The target is a CdiI immunity protein domain-containing protein from Pseudomonas.

Target sequence: MKNNYPELFQFFGCYFHQDWMCESSEPDDVVNLFVSESVPQTIEAVKKEILVLLMMSFGEEELREFLMDEMPCNYCYWLDWESAEAWLNHILEILSSDNVDLDEC

Starting nanobody, numbered sequentially along the chain: EVQLVESGGRLVRTGGSLRLSCAASGSTFSIDYQGWFRQAPGKEREVVALISVPLGITWHADFVKGRFTISRDNAKNTVYLQMNSLKPEDTAVYYCAATSEGDRELYWGQGTQVTVSS

Computed backbone of the complex, before any changes:
């Protein structure tokens, strides 16, 4: 499964690593950091993979296993979100904001 | 349960335009995500464009950016692909795909052939 989502693997591994809370107090700050540091092509690639993942219609148990075990993501999203799908859609909203073009010419 | 019917594929010349439609019918559950995929003979199926229906957020592949636009008419339960500045490499069978919140099923249409001549 993770071989089909290499950009998500990179995104979660690099930004939601085991010590992410030492660097940021909120998950949204982590996503915003990714946006501020990434070229538009990388942001679009992550956005695409989230859309593809959501379209495959995995159940909550499957998405949780994907996020927690395969990436892995070290943020316990269920403490703040009703589901993995809800959190992934929220990430998608952040990635689609006007802020995604900060390092253009 | 959900049936997807693509239409609009035909032969067009290079530089031409075409609009594909994909109507969803048969079920009462909401469509949450839709997309257009294409497959040329001897090649892998590839994603062309995607849309999150609840959020209105779209994504387009780089090879079609600026030329193709995905859109949706929620009242008609229909997704479109507006295809402009067509090139011979756009020749493929175009498939519509959709998923719904409630049944965790990915539905595919039968495909519509687009052929771009030089």
């Amino acid at each position: 499964m993770k071989n089909n989502y290499p950009e998500l693997f990179q995104f979660f591994g690099c930004y939601f690593h085991q010590d992410w809370m030492c660097e940021s107090s909120e998950p949204d700050d982590v996503v915003n950091l990714f946006v501020s540091e990434s070229v538009p092509q990388t942001i679009e690639a992550v956005k695409k993979e989230i859309l593809v993942l959501l379209m495959m219609s995995f159940g909550e148990e499957e998405l949780r296993e994907f996020l927690m075990d395969e990436m892995p993501c070290n943020y316990c999203y269920w403490l703040d979100w009703e589901s993995a799908e809800a959190w992934l859609n929220h990430i998608l909203e952040i990635l689609s904001s006007d802020n995604v073009d900060l390092d253009e010419c | 349960e959900v049936q997807l019917v693509e239409s609009g594929g035909r032969l067009v010349r290079t530089g031409g335009s075409l609009r594909l439609s994909c109507a969803a019918s048969g079920s009462t559950f909401s469509i949450d995500y839709q997309g257009w995929f294409r497959q040329a003979p001897g090649k892998e199926r590839e994603v062309v464009a995607l849309i999150s229906v609840p959020l209105g957020i779209t994504w387009h592949a780089d090879f079609v950016k600026g030329r193709f636009t995905i859109s949706r008419d929620n009242a008609k339960n229909t997704v479109y692909l507006q295809m402009n500045s067509l090139k011979p490499e756009d020749t493929a069978v175009y498939y519509c795909a959709a998923t719904s919140e409630g049944d965790r099923e990915l539905y595919w249409g039968q495909g519509t052939q687009v052929t771009v001549s030089s």

All structures and effects here are computed rather than measured, with each effect drawn from a comparison of predicted interfaces.

## Design 1: I31F

The change I31F, in the nanobody's CDR1, is predicted to be advantageous. Neither isoleucine nor the larger, aromatic phenylalanine holds a steady contact with the target, so direct contacts do not explain the gain. Elsewhere, binder Leu50 in CDR2 comes to rest against target Met55, which may reflect a small shift in how the binder sits. This variant becomes the working design.

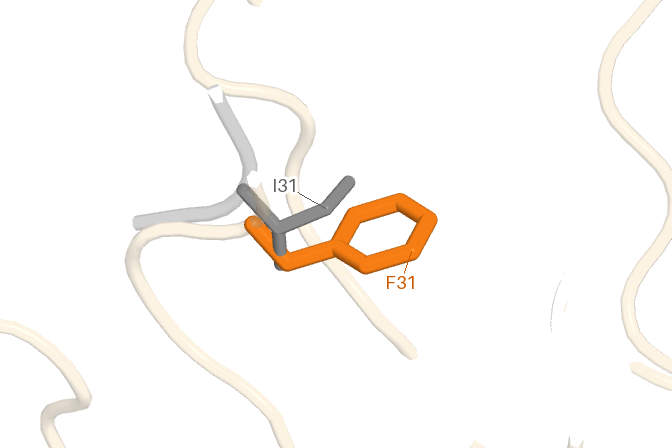
Close-up of I31F, with the old side chain gray and the new one orange; target residues, blue in close-ups, are too distant to be drawn here. The close-ups each come from a single predicted structure, whose polar contacts are dashed; the discussion ignores those that don't recur across predictions.

## Design 2: S52A/S100L

Together, S52A in CDR2 and S100L in CDR3 are predicted to be tolerated, with no clear gain or loss. Binder Ser52 only grazes target Leu51 and Asn89, and alanine makes similarly faint contact with Leu51 and Leu92. Binder position 100 has no steady partner as either serine or leucine. The contact between binder Leu50 and target Met55 disappears without evident cost. Neither change is kept.

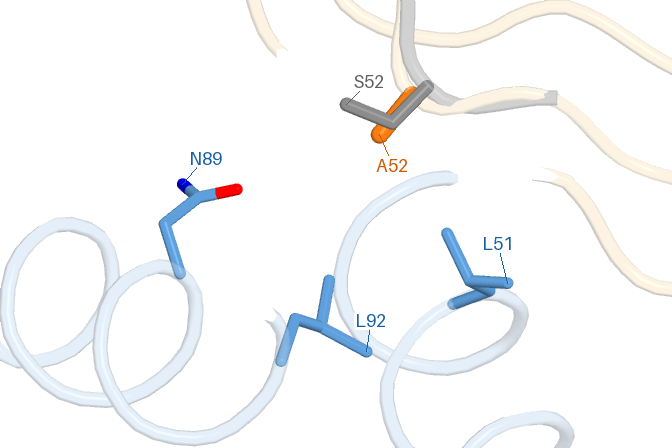
S52A beside target Leu51, Asn89 and Leu92.

## Design 3: S52Q/T99S

The pair S52Q/T99S is predicted to be advantageous. Where binder Ser52 scarcely reached the target, the longer glutamine hydrogen-bonds to target Asn89 and lies against Leu92. In CDR3, Ser99 keeps threonine's hydrogen bond to the backbone of target Met55, gives up its packing against that residue, and adds a hydrogen bond to target Ser57.

Meanwhile, binder Leu55 leaves target Asn89, the backbone of binder Arg104 loses its bond to target Ser57, and binder Glu101 approaches the like charge of target Glu85. The new hydrogen bonds plausibly outweigh these costs, though neither change can be credited alone. Both join the working design.

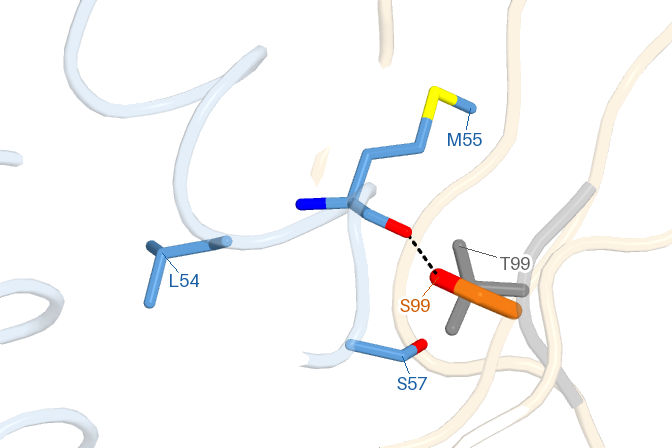
T99S with target Leu54, Met55 and Ser57.

## Design 4: I57H/W59H

Placing two histidines in CDR2, I57H/W59H, is predicted to be severely damaging. In the working design, binder Ile57 rests on target Leu92 and Ser96, while binder Trp59 lies along target Glu44 and Lys48. The variant cannot be placed on the target with confidence, so its contacts are unknown. Histidine is more polar than either residue and smaller than tryptophan, so it may cover this helical surface poorly. The working design stays as it is.

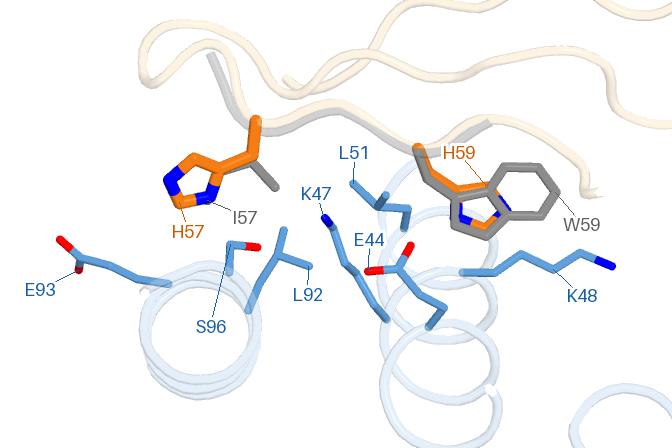
I57H/W59H laid onto the earlier design's pose, with target Glu44, Lys48, Leu92 and Ser96 among the residues drawn.

## Design 5: S99V

On its own, S99V is predicted to be damaging. Valine sits against target Met55 but has no hydroxyl, and the hydrogen bonds that binder Ser99 made to the target's Met55 backbone and Ser57 are gone. Binder Leu50 and the framework residue Phe37 also lose contact with Met55. This single change suggests that hydrogen bonding is worth more at position 99 than added nonpolar surface. Serine is retained.

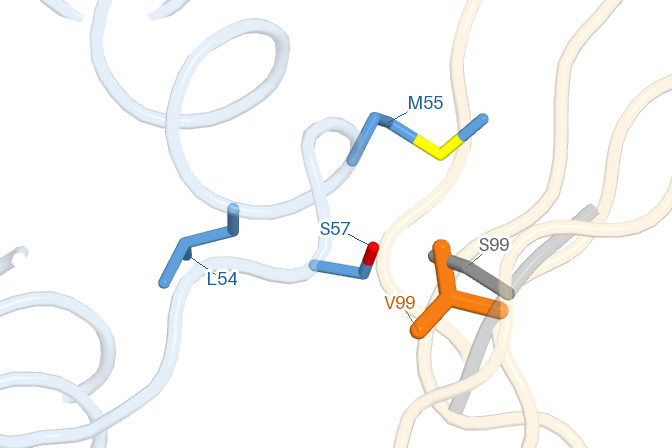
S99V next to target Leu54, Met55 and Ser57.

## Design 6: Q34Y/E101R

Q34Y in CDR1 with E101R in CDR3 is predicted to be tolerated, leaving the design about level. Binder residue 34 only brushes target Met55, whether glutamine or tyrosine. Binder Arg101 stays against target Glu85 and turns a like-charge pairing into a salt bridge. That looks favorable, yet the pair brings no net benefit, perhaps because water competes well for charges at a protein's surface. Neither change is carried forward.

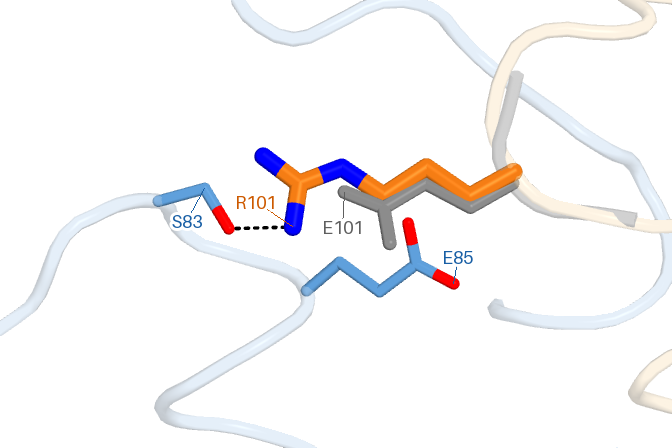
E101R with target Ser83 and Glu85.

## Design 7: W59Y/S99A

The prediction for W59Y/S99A is that it is damaging. Binder Tyr59 meets target Glu44 and Lys48, as tryptophan did. Binder Ala99 touches target Met55 but makes neither of serine's hydrogen bonds, and binder Phe37 and Leu50 again come away from Met55. New contacts from binder Val47 to target Lys48 and from the binder's Glu105 backbone to target Ser57 do not compensate. The resemblance to S99V points to the missing hydroxyl, although the smaller ring at 59 may contribute. Both changes are dropped.

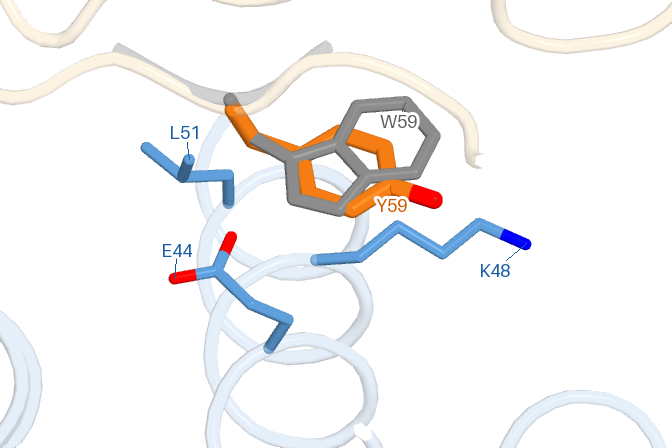
W59Y beside target Glu44, Lys48 and Leu51.

## Design 8: I57N/S99T

Combining I57N with S99T is predicted to be strongly damaging. The polar Asn57 of the binder only skims target Leu92 and Ser96, where isoleucine fitted closely. Binder Thr99 keeps the bond to the target's Met55 backbone and leans on that residue, but lacks the bond to Ser57. Binder Phe37 and Leu50 lose target Met55 and binder Leu55 loses target Glu93, while binder Val47 gains target Lys48. Poorer nonpolar packing is a likely cause, but the two changes cannot be separated. Neither is kept.

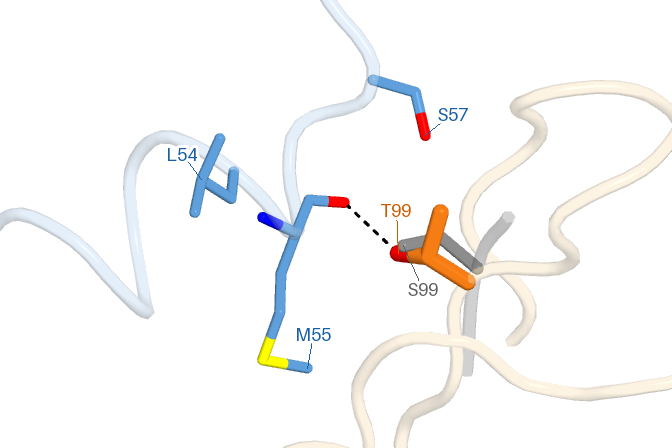
S99T with target Leu54, Met55 and Ser57.

## Design 9: A98I/S99H

Enlarging two CDR3 neighbors through A98I/S99H is predicted to be very damaging. Binder residue 98 stays at the fringe of target Met55. Binder His99 contacts Met55 and hydrogen-bonds to the backbone of target Leu54 and Ser57. Other contacts rearrange: binder Phe31 reaches target Glu85 and Asn89, and binder Phe37 reaches target Met56, while binder Leu50 and Trp59 lose target Met55 and Glu44, respectively. The added bulk may force a poorer fit despite the new hydrogen bonds. The working design is unchanged.

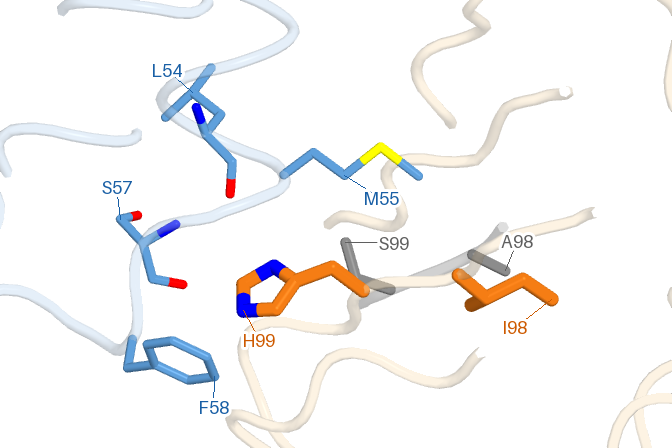
A98I/S99H near target Leu54, Met55, Ser57 and Phe58.

## Design 10: Q34G/D103G

Two glycines, Q34G in CDR1 and D103G in CDR3, are predicted to be advantageous. Their own contacts explain little: binder residue 34 still only brushes target Met55, and residue 103 goes from no steady contact to a faint one with target Ser57. However, binder Ile57 now reaches target Lys47, and the backbone of binder Glu105 hydrogen-bonds to target Ser57. Glycine frees space and allows more backbone conformations, which may help the loops settle. Both changes enter the working design.

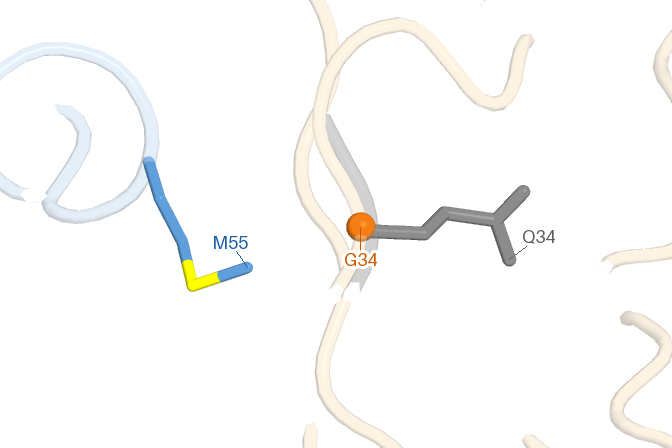
Q34G with target Met55.

## Design 11: A97V/R104D

In CDR3, A97V/R104D is predicted to be damaging. Binder Val97 makes fuller contact with target Met55 than alanine did, but binder Phe37 loses its own, as though displaced. Binder residue 104 remains marginal to target Ser57 despite the charge reversal. Binder Tyr33 and Gln52 lose their packing with target Glu85 and Leu92, respectively, and binder Asp32 nears the like charge of Glu85. These costs seem to exceed the gains, a contact from binder Ile57 to target Glu93 and a hydrogen bond from binder Trp59 to the target's Glu44 backbone. The pair is set aside.

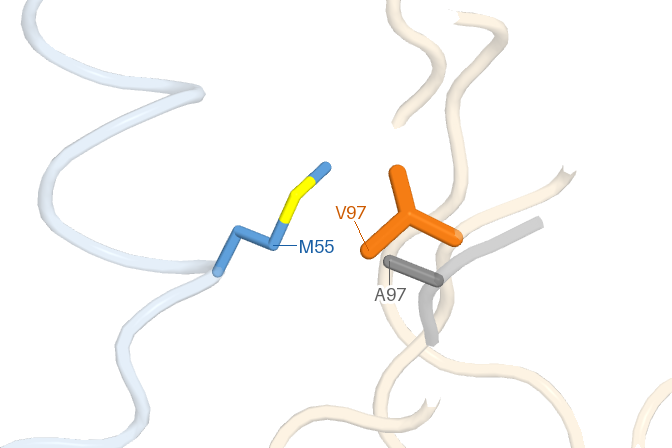
A97V next to target Met55.

## Design 12: W59D/E105Y

W59D/E105Y is predicted to be heavily damaging. Binder Asp59 still touches target Lys48 and even forms a salt bridge with it. Binder Tyr105 has no steady contact, so the backbone bond to target Ser57 is lost, as are the contacts of binder Leu50 with target Met55 and binder Ile57 with target Lys47. Lysine has a long hydrocarbon stem, and covering it with a broad ring may matter more than pairing its charge, though E105Y could share the blame. Neither change is adopted.

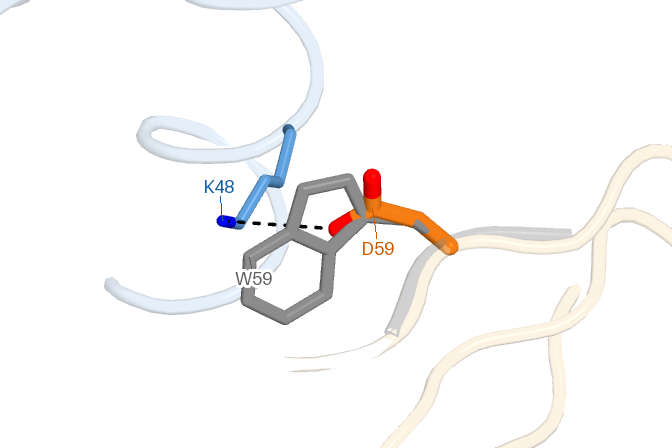
W59D and target Lys48, with the old binder laid onto the new pose.

## Design 13: G102P/L106P

Two prolines in CDR3, G102P/L106P, are predicted to be tolerated, with little net effect. Binder Pro102 gives up glycine's backbone bond to target Glu85 and lies loosely by target Ser57, Phe58 and Gly59. Binder Pro106 keeps target Met56 but loses Met55. Binder Leu50 and Ser99 also lose their links to Met55, while binder Tyr33 and Val47 gain packing with target Asn89 and Lys48, respectively. These and other shifts may roughly cancel. The working design keeps Gly102 and Leu106.

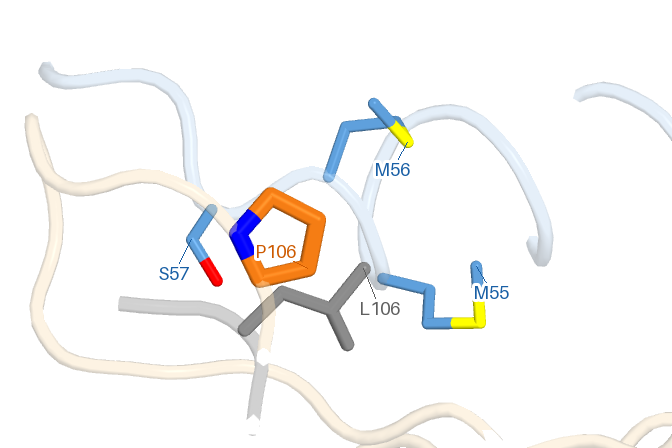
L106P beside target Met55, Met56 and Ser57.

## Design 14: L55D/I57G

The CDR2 pair L55D/I57G is predicted to be severely damaging. Binder Leu55 lay against target Glu93, whereas aspartate finds no steady partner and may be repelled by that glutamate. Binder Ile57 spanned target Lys47, Leu92 and Ser96, but glycine retains only a trace of contact with Ser96. Removing both branched side chains probably strips away much of this loop's packing. Both original residues stay.

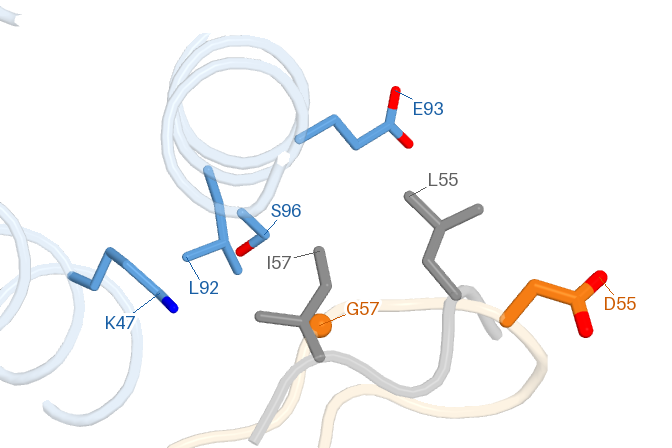
L55D/I57G with target Lys47, Leu92, Glu93 and Ser96.

## Design 15: Q52D/S99I

With Q52D/S99I, the predicted effect is strongly damaging. The shorter, charged Asp52 of the binder loses glutamine's hydrogen bond to target Asn89 and its close fit with Leu92. Binder Ile99 touches target Met55 and Ser57 but hydrogen-bonds to neither. Binder Ile57 and Glu101 also part from target Lys47 and Glu85, respectively. Losing hydrogen bonds at both changed positions is a reasonable explanation, and the working design stands.

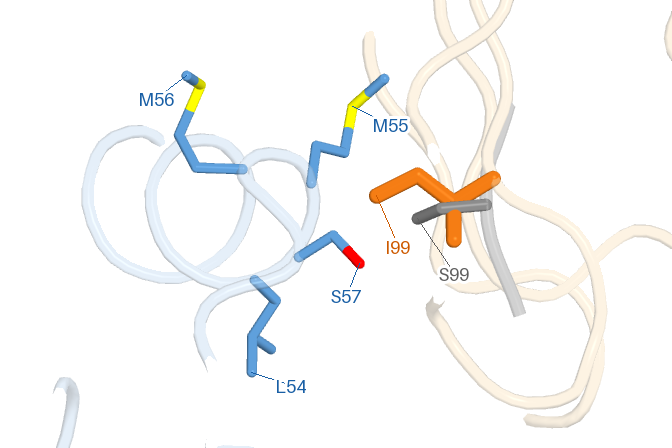
S99I among target Leu54, Met55, Met56 and Ser57.

## Design 16: L50I/G102Y

Pairing L50I with G102Y is predicted to be damaging. Isoleucine branches closer to the backbone than leucine, and binder residue 50 now contacts target Leu51 and Val52 instead of Leu51 and Met55. Binder Tyr102 loses the backbone bond to target Glu85 with no steady replacement. Binder Gln52 slips off target Leu92, and binder Ile57 off target Lys47. The Glu85 bond was also lost in the tolerated proline pair, so it is unlikely to be the whole explanation. Neither change is kept.

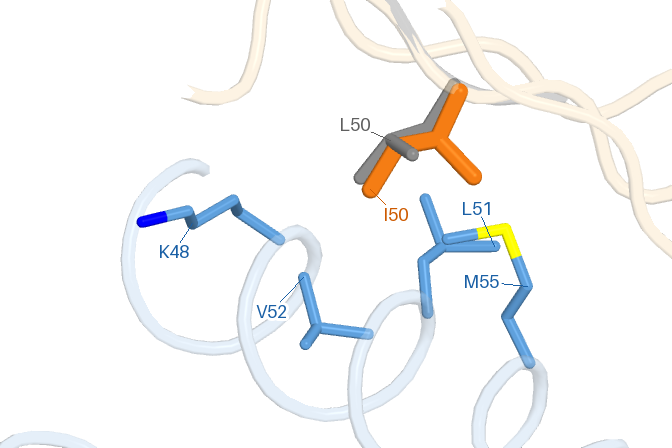
L50I with target Lys48, Leu51, Val52 and Met55.

## Design 17: E101R/E105R

Reversing two CDR3 charges, E101R/E105R, is predicted to be tolerated and essentially neutral. Binder Arg101 remains against target Glu85, removing the like-charge pairing but forming no salt bridge this time. Binder Arg105 loses the backbone bond to target Ser57 and only grazes it. The effects may offset each other, or both may be small. The working design does not change.

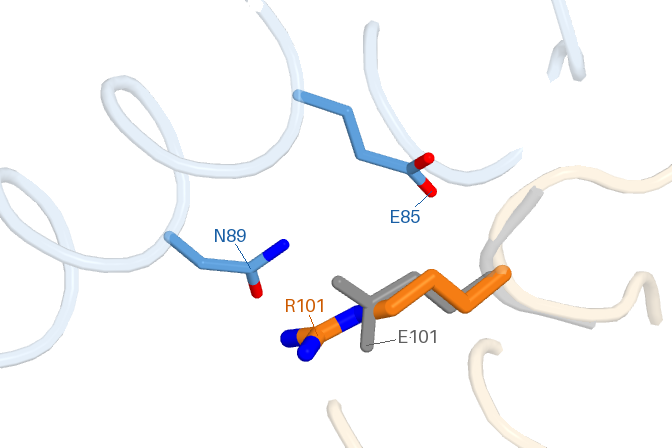
E101R near target Glu85 and Asn89.

## The final design

The best design overall carries I31F/Q34G/S52Q/T99S/D103G. Together these changes are predicted to be highly advantageous relative to the start, and the interface is modelled with confidence.

Final sequence: EVQLVESGGRLVRTGGSLRLSCAASGSTFSFDYGGWFRQAPGKEREVVALIQVPLGITWHADFVKGRFTISRDNAKNTVYLQMNSLKPEDTAVYYCAASSEGGRELYWGQGTQVTVSS

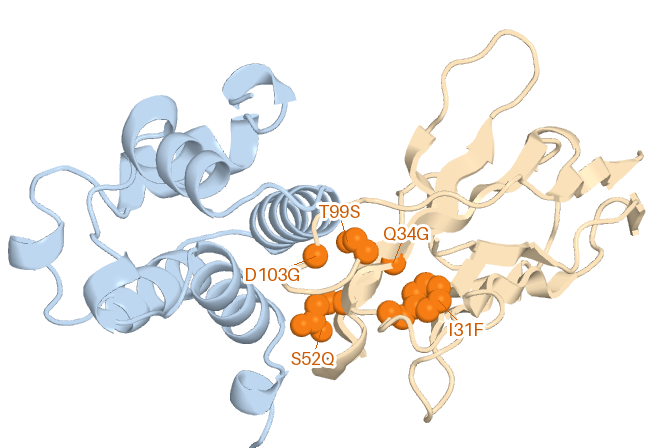
The whole final complex, with the target pale blue, the binder pale orange and the side chains that differ from the start as orange spheres.

## What this target wants from a binder

The predictions favor nonpolar cover for the target's helical patch of Leu51, Leu54, Met55 and Met56, supplied by binder Tyr33, Phe37, Leu50 and Leu106. Tyr33 also hydrogen-bonds to target Glu85 and Asn89, though neither it nor Phe37 is varied here. In CDR2, large hydrophobic side chains are favored: binder Leu55 against target Glu93, binder Ile57 across target Lys47, Leu92 and Ser96, and binder Trp59 along target Lys48.

The favored polar contacts come from a glutamine at binder position 52, long enough to reach target Asn89, and a serine at 99, which bonds to the target's Met55 backbone and Ser57. Phenylalanine at binder position 31 and the glycine pair at 34 and 103 appear to help indirectly.

The predictions argue against small or polar replacements at binder positions 55, 57 and 59, and against nonpolar or bulky residues at 99, although most of this evidence comes from paired changes. Charge matching offers little in these designs, since neither variant that adds a salt bridge at a changed position is predicted to bind better.